Side-chain requirements of a minibinder against a NADAR domain-containing protein

The target is a NADAR domain-containing protein from a marine sediment metagenome.

Target sequence: MNTIDSFRGTYAFFSNFYPAKVTYNGYTYQTSEHAFQAAKTTNKKDHDYIVNATLKQVKARSREIKSRWRPDWHSVKTVIMAEIVYHKFDQNPSLCARLKATGDAILIEGNWWRDTYWGVYEGKGKNMLGKVLMIVRNNL

Starting binder sequence: QLISSLRFLYKMYRKAKRQGNKRNLKQFAELFKEVFKNNKDLSKIFNSSKSSSSSKSFFDFDDDDDDDDIDFDVLEELDKKLKKFYLKIIKEEK

Predicted structure:
Amino acid sequence: MNTIDSFRGTYAFFSNFYPAKVTYNGYTYQTSEHAFQAAKTTNKKDHDYIVNATLKQVKARSREIKSRWRPDWHSVKTVIMAEIVYHKFDQNPSLCARLKATGDAILIEGNWWRDTYWGVYEGKGKNMLGKVLMIVRNNL
Amino acid sequence: QLISSLRFLYKMYRKAKRQGNKRNLKQFAELFKEVFKNNKDLSKIFNSSKSSSSSKSFFDFDDDDDDDDIDFDVLEELDKKLKKFYLKIIKEEK
């Protein structure tokens, strides 16, 4: 098992959309995606709007309020993702064990939606989510 | 807020450094590169000890194959700069 490049099926738990509760900054989110999108917000009304979204709605709701995202979002997003992902696996022991069972496998978020920051699309991308997962795997 | 997140990240980096985990250290270098790219104030603090263009190449990893190709001198210099950076940001908060 040298490279895992799809976060589907057996490896769906690597996806931020996987149903795993995560407590971050005193609030328990239904998924790490909800936690990540909520971290963009600066007030309770916007926070409630995001956290009450379904998985299908959460990204669209975040885009609707983009003008009100915290102004430093792009400077902190990668560190915040690392924190959220750590807490996801630290707080969910069965997922922690499954992550550790991947040993030293290379983790790549291959995707079809053209995300080249967090993942890899058509052989291109920074794979920052994969890098975060590999860092977290070693720190649990 | 930002400082607490950086403290969290630096703690994880220190564990990887103690373990000698070269693959993780490369991944941390990429993470720090993105943090500094997106925050000019932090980038200035990180670069304050060296102004030459050669120090900017610390984050330019041409090798995608294996962590064991990483030069120990480059990793040691990066560690020194990250340590100075971290000490500066916690002193400025207090």

All structures and effects on binding described here are computed, and none is measured.

The first design combines K15I with N38D and is a poorer predicted binder than the starting sequence, which remains the reference. Binder Lys15 lies against target Asn139, while binder Asn38 rests on target His74 and Ser75 and hydrogen-bonds to the His74 backbone. Ile15 only grazes Asn139, and Asp38, whose side chain lacks the amide donor, keeps just a faint contact with Ser75. Either loss could be responsible.

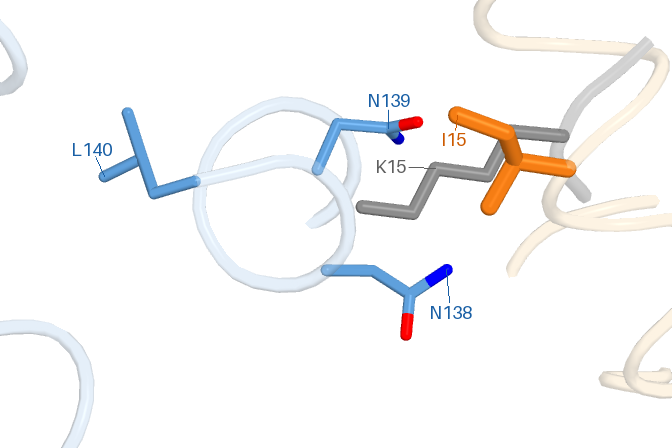
K15I beside target Asn138, Asn139 and Leu140, with the old side chain in gray, the new one in orange and target residues in blue. Throughout, dashed lines are the polar contacts of just the one model drawn; the text counts only contacts that most of the models share.

Together, F28Y and E34S are predicted to destabilize the complex. Binder Tyr28 stays on target Ile135 and adds a hydrogen bond to Asn139. Binder Ser34 hydrogen-bonds to target Tyr117, but gives up the glutamate's salt bridge with Lys126 and its packing against Met128. Losing this long, charged side chain is a plausible cause, although binder Gln19 also loses its bond to target Asn138.

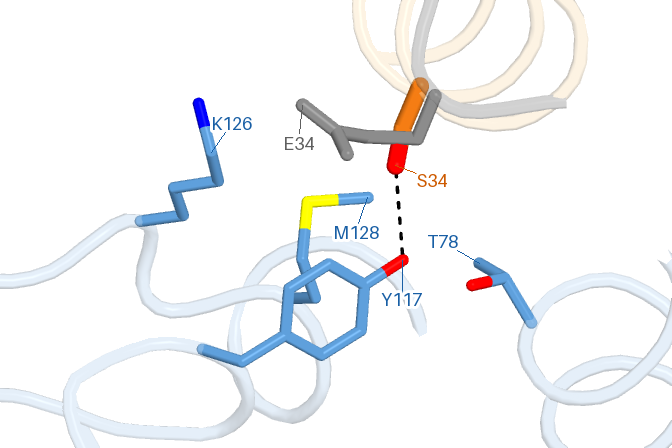
E34S among target Thr78, Tyr117, Lys126 and Met128.

The pair L9D and E30R is strongly disfavored by the calculation. No reliable binding arrangement emerges, so only the old contacts offer clues. The first edit puts a charge where binder Leu9 meets the hydrophobic target Val79, and the second places a positive side chain beside target Lys131. Both could be costly.

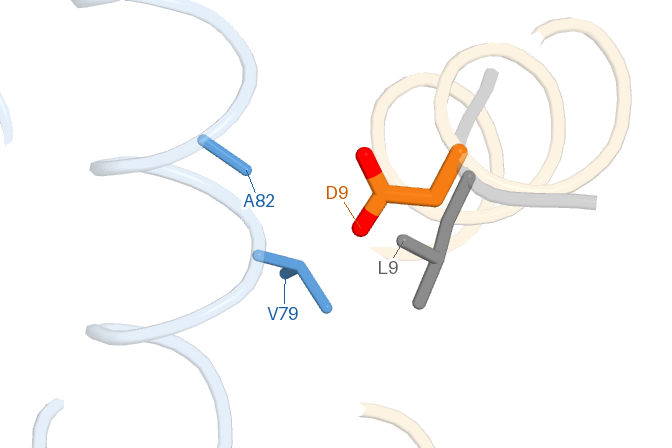
L9D with target Val79 and Ala82.

N24V with D64N is predicted to stabilize the complex, and this design becomes the reference. In the binder's second helix, Val24 gives up the asparagine's hydrogen bond to target Asn138 but still lies against that residue and now reaches Ile135. Binder Met12 and Lys15 also gain hydrogen bonds with target Asn139. Binder position 64 has no lasting target contact in either form, so nonpolar packing at position 24 is the likelier explanation, though the edits are not separated.

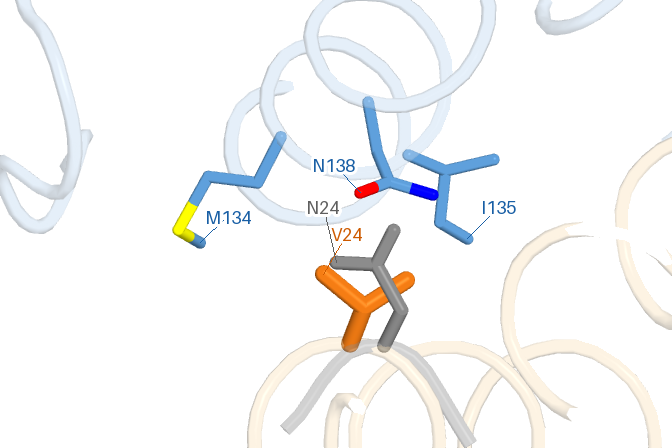
N24V beside target Met134, Ile135 and Asn138.

Combining K15E and E30M is predicted to be neutral, and neither is kept. Binder Glu15 loses the lysine's hydrogen bond to the backbone of target Asn139, while binder Met30 lies along target Lys131 as the glutamate did. A salt bridge appears between binder Asp63 and target Lys126, so gains and losses may cancel.

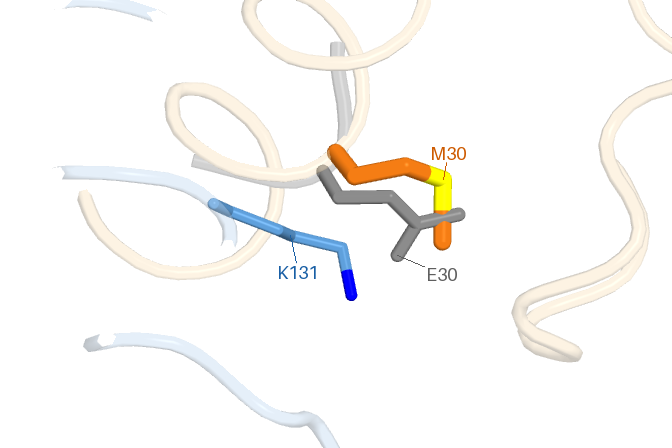
E30M next to target Lys131.

With V24L and F28K, the design is a far poorer predicted binder, and its placement on the target is uncertain. In the reference, binder Val24 and Phe28 both cover target Ile135. A lysine charge against this nonpolar side chain is probably unfavorable, though the larger leucine may contribute.

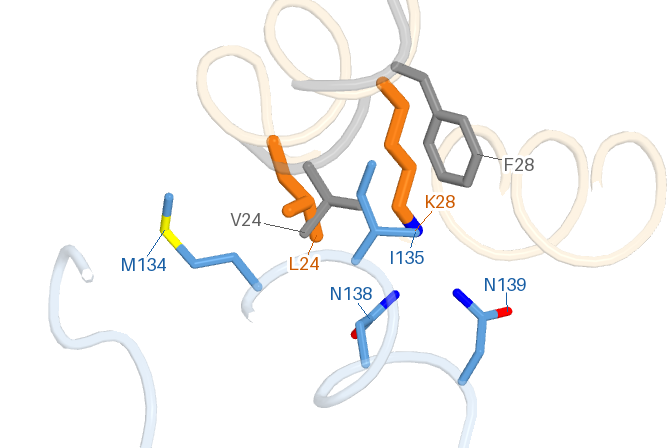
V24L and F28K with target Met134, Ile135, Asn138 and Asn139.

Q1G and S52K leave predicted binding essentially unchanged, and the reference stands. Binder Gln1 only brushes target Arg70, and glycine makes no persistent contact. Binder loop position 52 engages the target neither as serine nor as lysine, so little appears to be at stake.

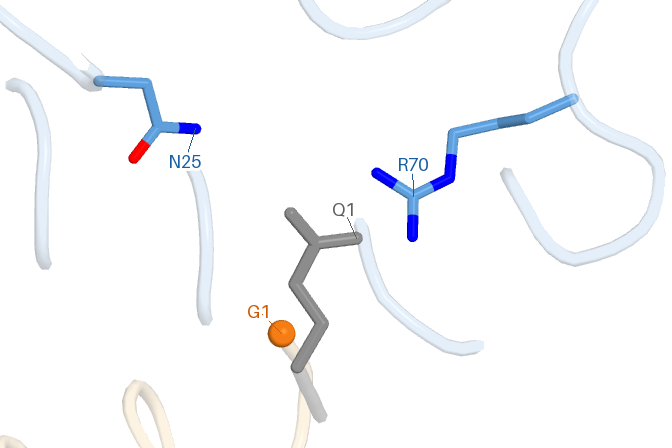
Q1G near target Asn25 and Arg70.

The edits K15D and L31R are predicted to diminish binding greatly. Binder Leu31 ordinarily sits against target Met128 and Ile135. Here the binder adopts a different pose, with Arg31 meeting target Tyr24 and Val79 and forming a salt bridge with Glu83, while binder Asp15 loses hold of target Asn139. The shift suggests that the leucine's hydrophobic site cannot accommodate a charge.

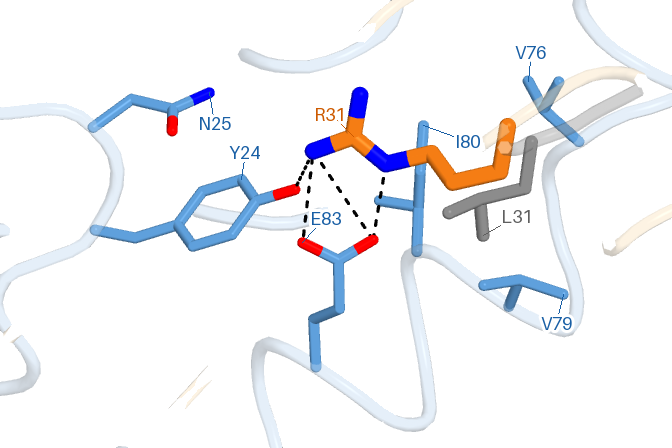
L31R near target Tyr24, Val79 and Glu83, with the old binder superimposed on the new pose.

The calculation heavily disfavors F28W with L31K and yields no dependable pose. Lysine again brings a charge to the site formed by target Met128 and Ile135, and tryptophan may crowd the space beside Ile135. The result fits a need for a nonpolar residue at binder position 31 without isolating it.

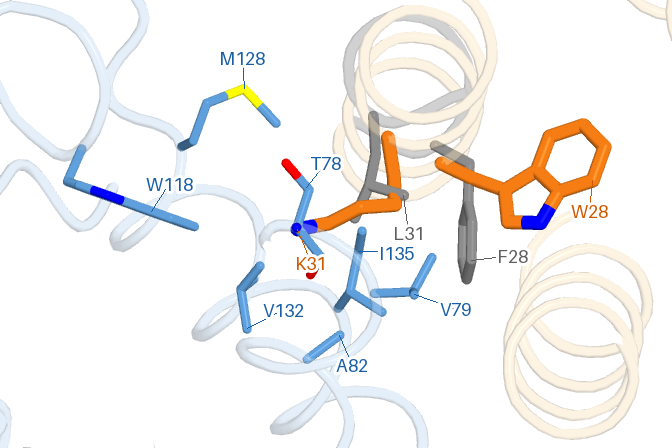
L31K and F28W near target Thr78, Met128, Val132 and Ile135, with the variant superimposed on the earlier design's pose.

L6Y paired with M12H is predicted to be deleterious. Binder Leu6 scarcely reaches target Val79, and tyrosine finds no stable partner. Binder His12 retains contact with target Tyr86 and adds a hydrogen bond to Asn139, but loses the methionine's packing on Ile135. The polar contact may be a poor exchange for that hydrophobic cover.

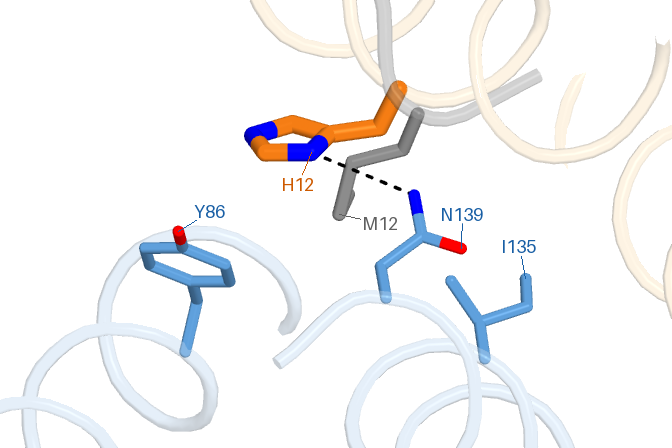
M12H among target Tyr86, Ile135 and Asn139.

Q27N and E30F are jointly predicted to boost binding, and both pass into the reference. The shorter binder Asn27 keeps target Lys131 and Ile135 but releases Met134. Binder Phe30 rests on target Lys131, whose long aliphatic stem can suit an aromatic ring. Binder Asp63 also forms its salt bridge with target Lys126, although this accompanied a neutral result earlier. The contacts do not clearly explain the gain.

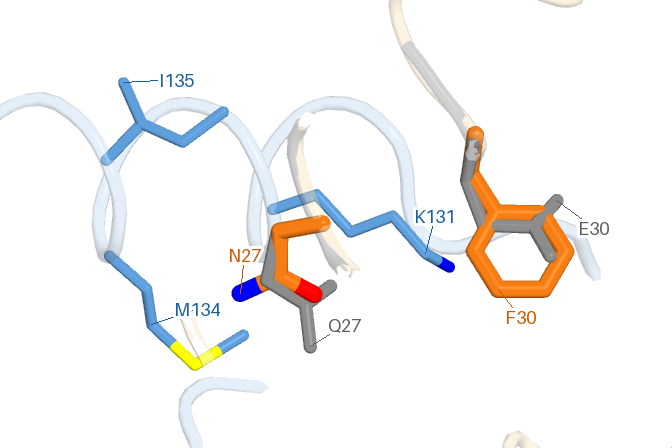
Q27N and E30F beside target Lys131, Met134 and Ile135.

The design carrying E34Q and D63Q is a poorer predicted binder. Binder Gln34 preserves the packing against target Tyr117, Lys126 and Met128, whereas binder Gln63 has no sustained contact. Each edit removes a salt bridge to Lys126, which suggests that negative charge near this lysine matters beyond shape alone.

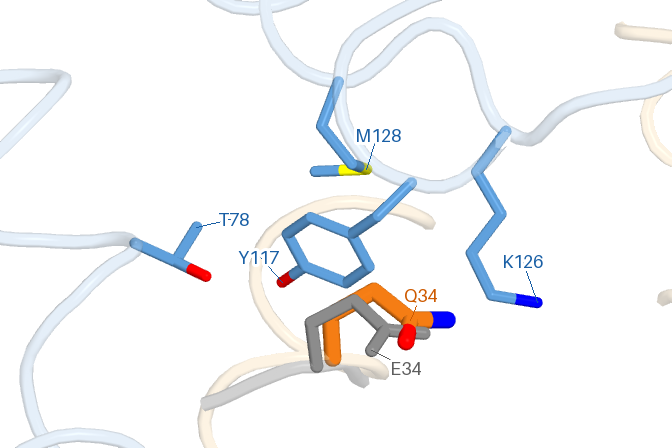
E34Q with target Thr78, Tyr117, Lys126 and Met128.

F8L with F30V is neither favored nor disfavored by the calculation, so the reference is retained. Binder Leu8 takes over the ring's contacts with target Glu83 and Tyr86, and binder Val30 still meets target Lys131. Smaller nonpolar side chains appear sufficient at both positions.

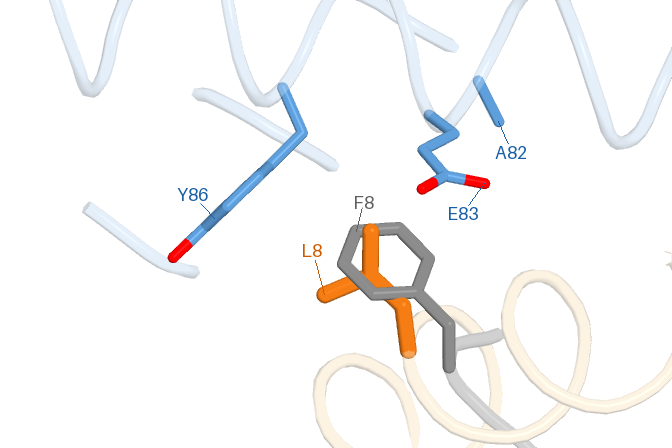
F8L beside target Ala82, Glu83 and Tyr86.

The predicted effect of V24I and F28L is neutral, and they are not carried forward. Binder Ile24 adds target Met134 to the valine's contacts, and binder Leu28 remains on target Ile135, while nearby hydrogen bonds rearrange. These conservative edits preserve the cover over Ile135, which may explain why they are tolerated.

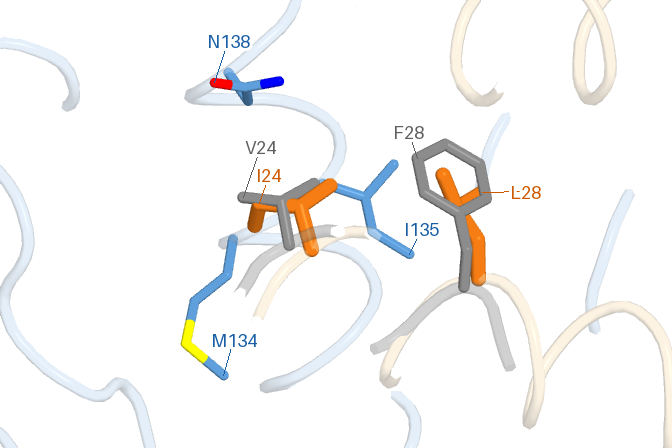
V24I and F28L near target Met134, Ile135 and Asn138.

Q19R and L31I give an equivalent predicted binder that does not replace the reference. Binder Arg19 hydrogen-bonds to the backbone of target Asn138, the residue that glutamine also engaged. Binder Ile31 keeps target Met128 and Ile135 and adds Val132. Unlike arginine or lysine, isoleucine conserves the hydrophobic character that this site seems to require.

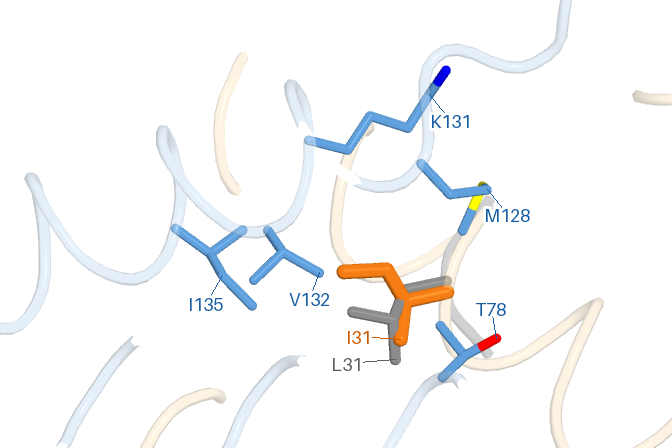
L31I among target Met128, Val132 and Ile135.

Introducing Q19N and F28I is predicted to diminish binding. Binder Asn19 still bonds to target Asn138, and binder Ile28 still touches target Ile135, so the direct contacts offer no explanation. The cost may lie elsewhere, since binder Lys15 loses its bond to target Asn139 and binder Glu34 loses packing against target Lys126 and Met128.

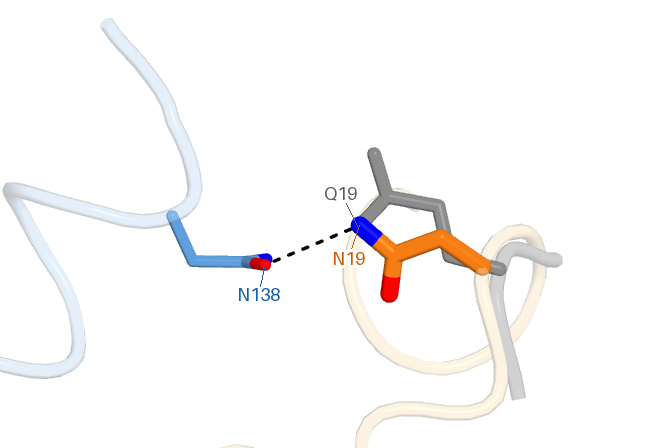
Q19N next to target Asn138.

F28H together with D66Y is predicted to be beneficial, making this design the reference. Binder His28 maintains the contact with target Ile135. In the binder's acidic loop, Asp66 had no regular partner, whereas Tyr66 lies against target Ile108, Val120 and Asn127 and forms a backbone-to-backbone hydrogen bond with Gly125. This extension of the interface plausibly accounts for the gain, although a contribution from histidine cannot be excluded.

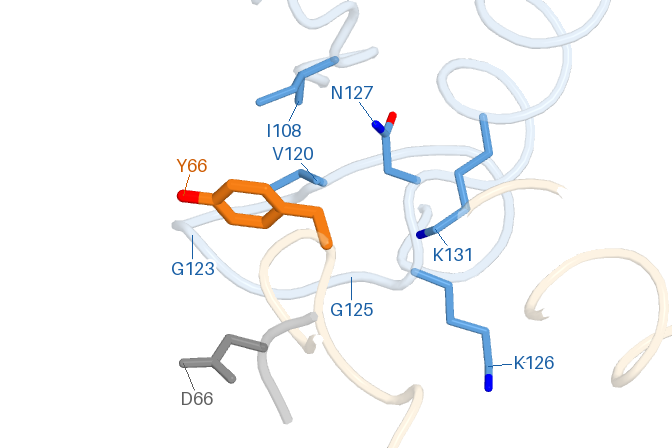
D66Y near target Ile108, Val120, Gly125 and Asn127, with the old binder superimposed on the new pose.

Pairing F8L with D71S has no appreciable effect on predicted binding, and neither edit is adopted. Binder Leu8 again contacts target Glu83 and Tyr86, and binder position 71 has no consistent partner before or after. This supports the view that position 8 need not be aromatic.

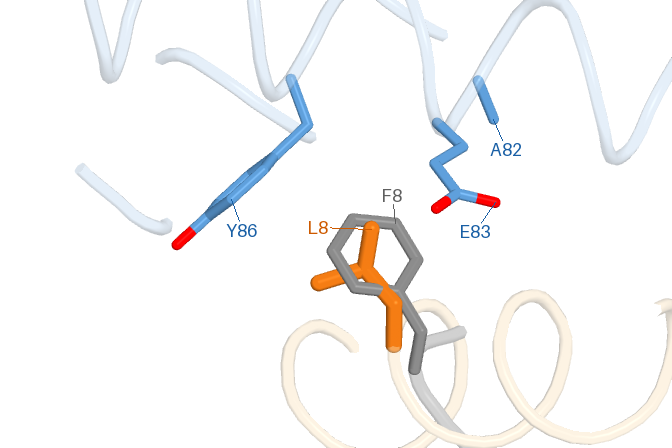
F8L with target Ala82, Glu83 and Tyr86.

S5A and F85I are predicted to destabilize the complex severely. Binder Ala5 touches target Val79 and Glu83 but lacks the hydroxyl through which serine hydrogen-bonds to Glu83. Binder position 85, in the fourth helix, makes no lasting target contact, so any effect there probably acts through the binder's own fold. The lost bond, altered internal packing or both could be responsible.

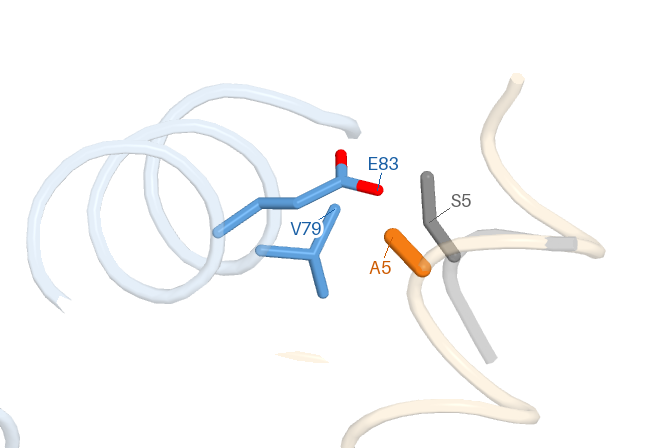
S5A beside target Val79 and Glu83.

The best design overall carries N24V, Q27N, F28H, E30F, D64N and D66Y. It is a far better predicted binder than the starting sequence, and its interface is modelled with confidence.

Final binder sequence: QLISSLRFLYKMYRKAKRQGNKRVLKNHAFLFKEVFKNNKDLSKIFNSSKSSSSSKSFFDFDDNDYDDDIDFDVLEELDKKLKKFYLKIIKEEK

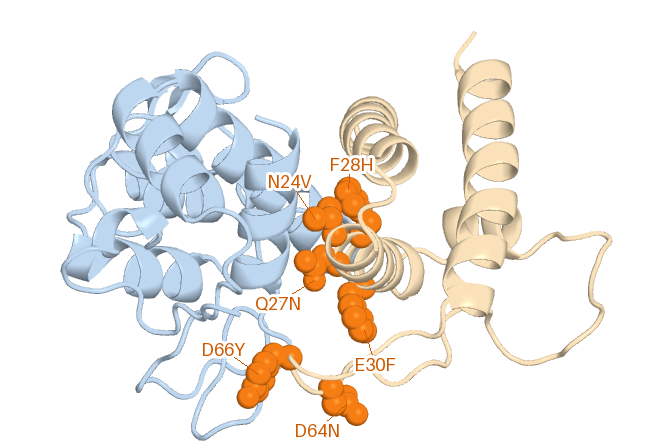
The final complex, with the target in pale blue, the binder in pale orange and side chains that differ from the start as orange spheres.

The predictions favor a largely nonpolar face over target Val79, Met128 and Ile135, supplied by binder Leu9, Met12, Val24 and Leu31, with isoleucine tolerated at positions 24 and 31. Binder position 28 also covers target Ile135 and accommodates phenylalanine, leucine or histidine. Aromatic or smaller aliphatic residues serve at binder position 8, against target Tyr86, and at position 30, against target Lys131.

Around this face, the favored designs keep binder Ser5 for target Glu83, hydrogen-bonding residues such as binder Gln19 for target Asn138, and acidic binder residues at 34 and 63 for target Lys126. Binder Tyr66 extends the interface to target Ile108 and Val120. Because the edits come in pairs, these assignments remain inferences. The predictions argue most strongly against charges at binder positions 9, 28 and 31 and against replacing Ser5 and Phe85 together, and they also disfavor removing the acidic partners of target Lys126.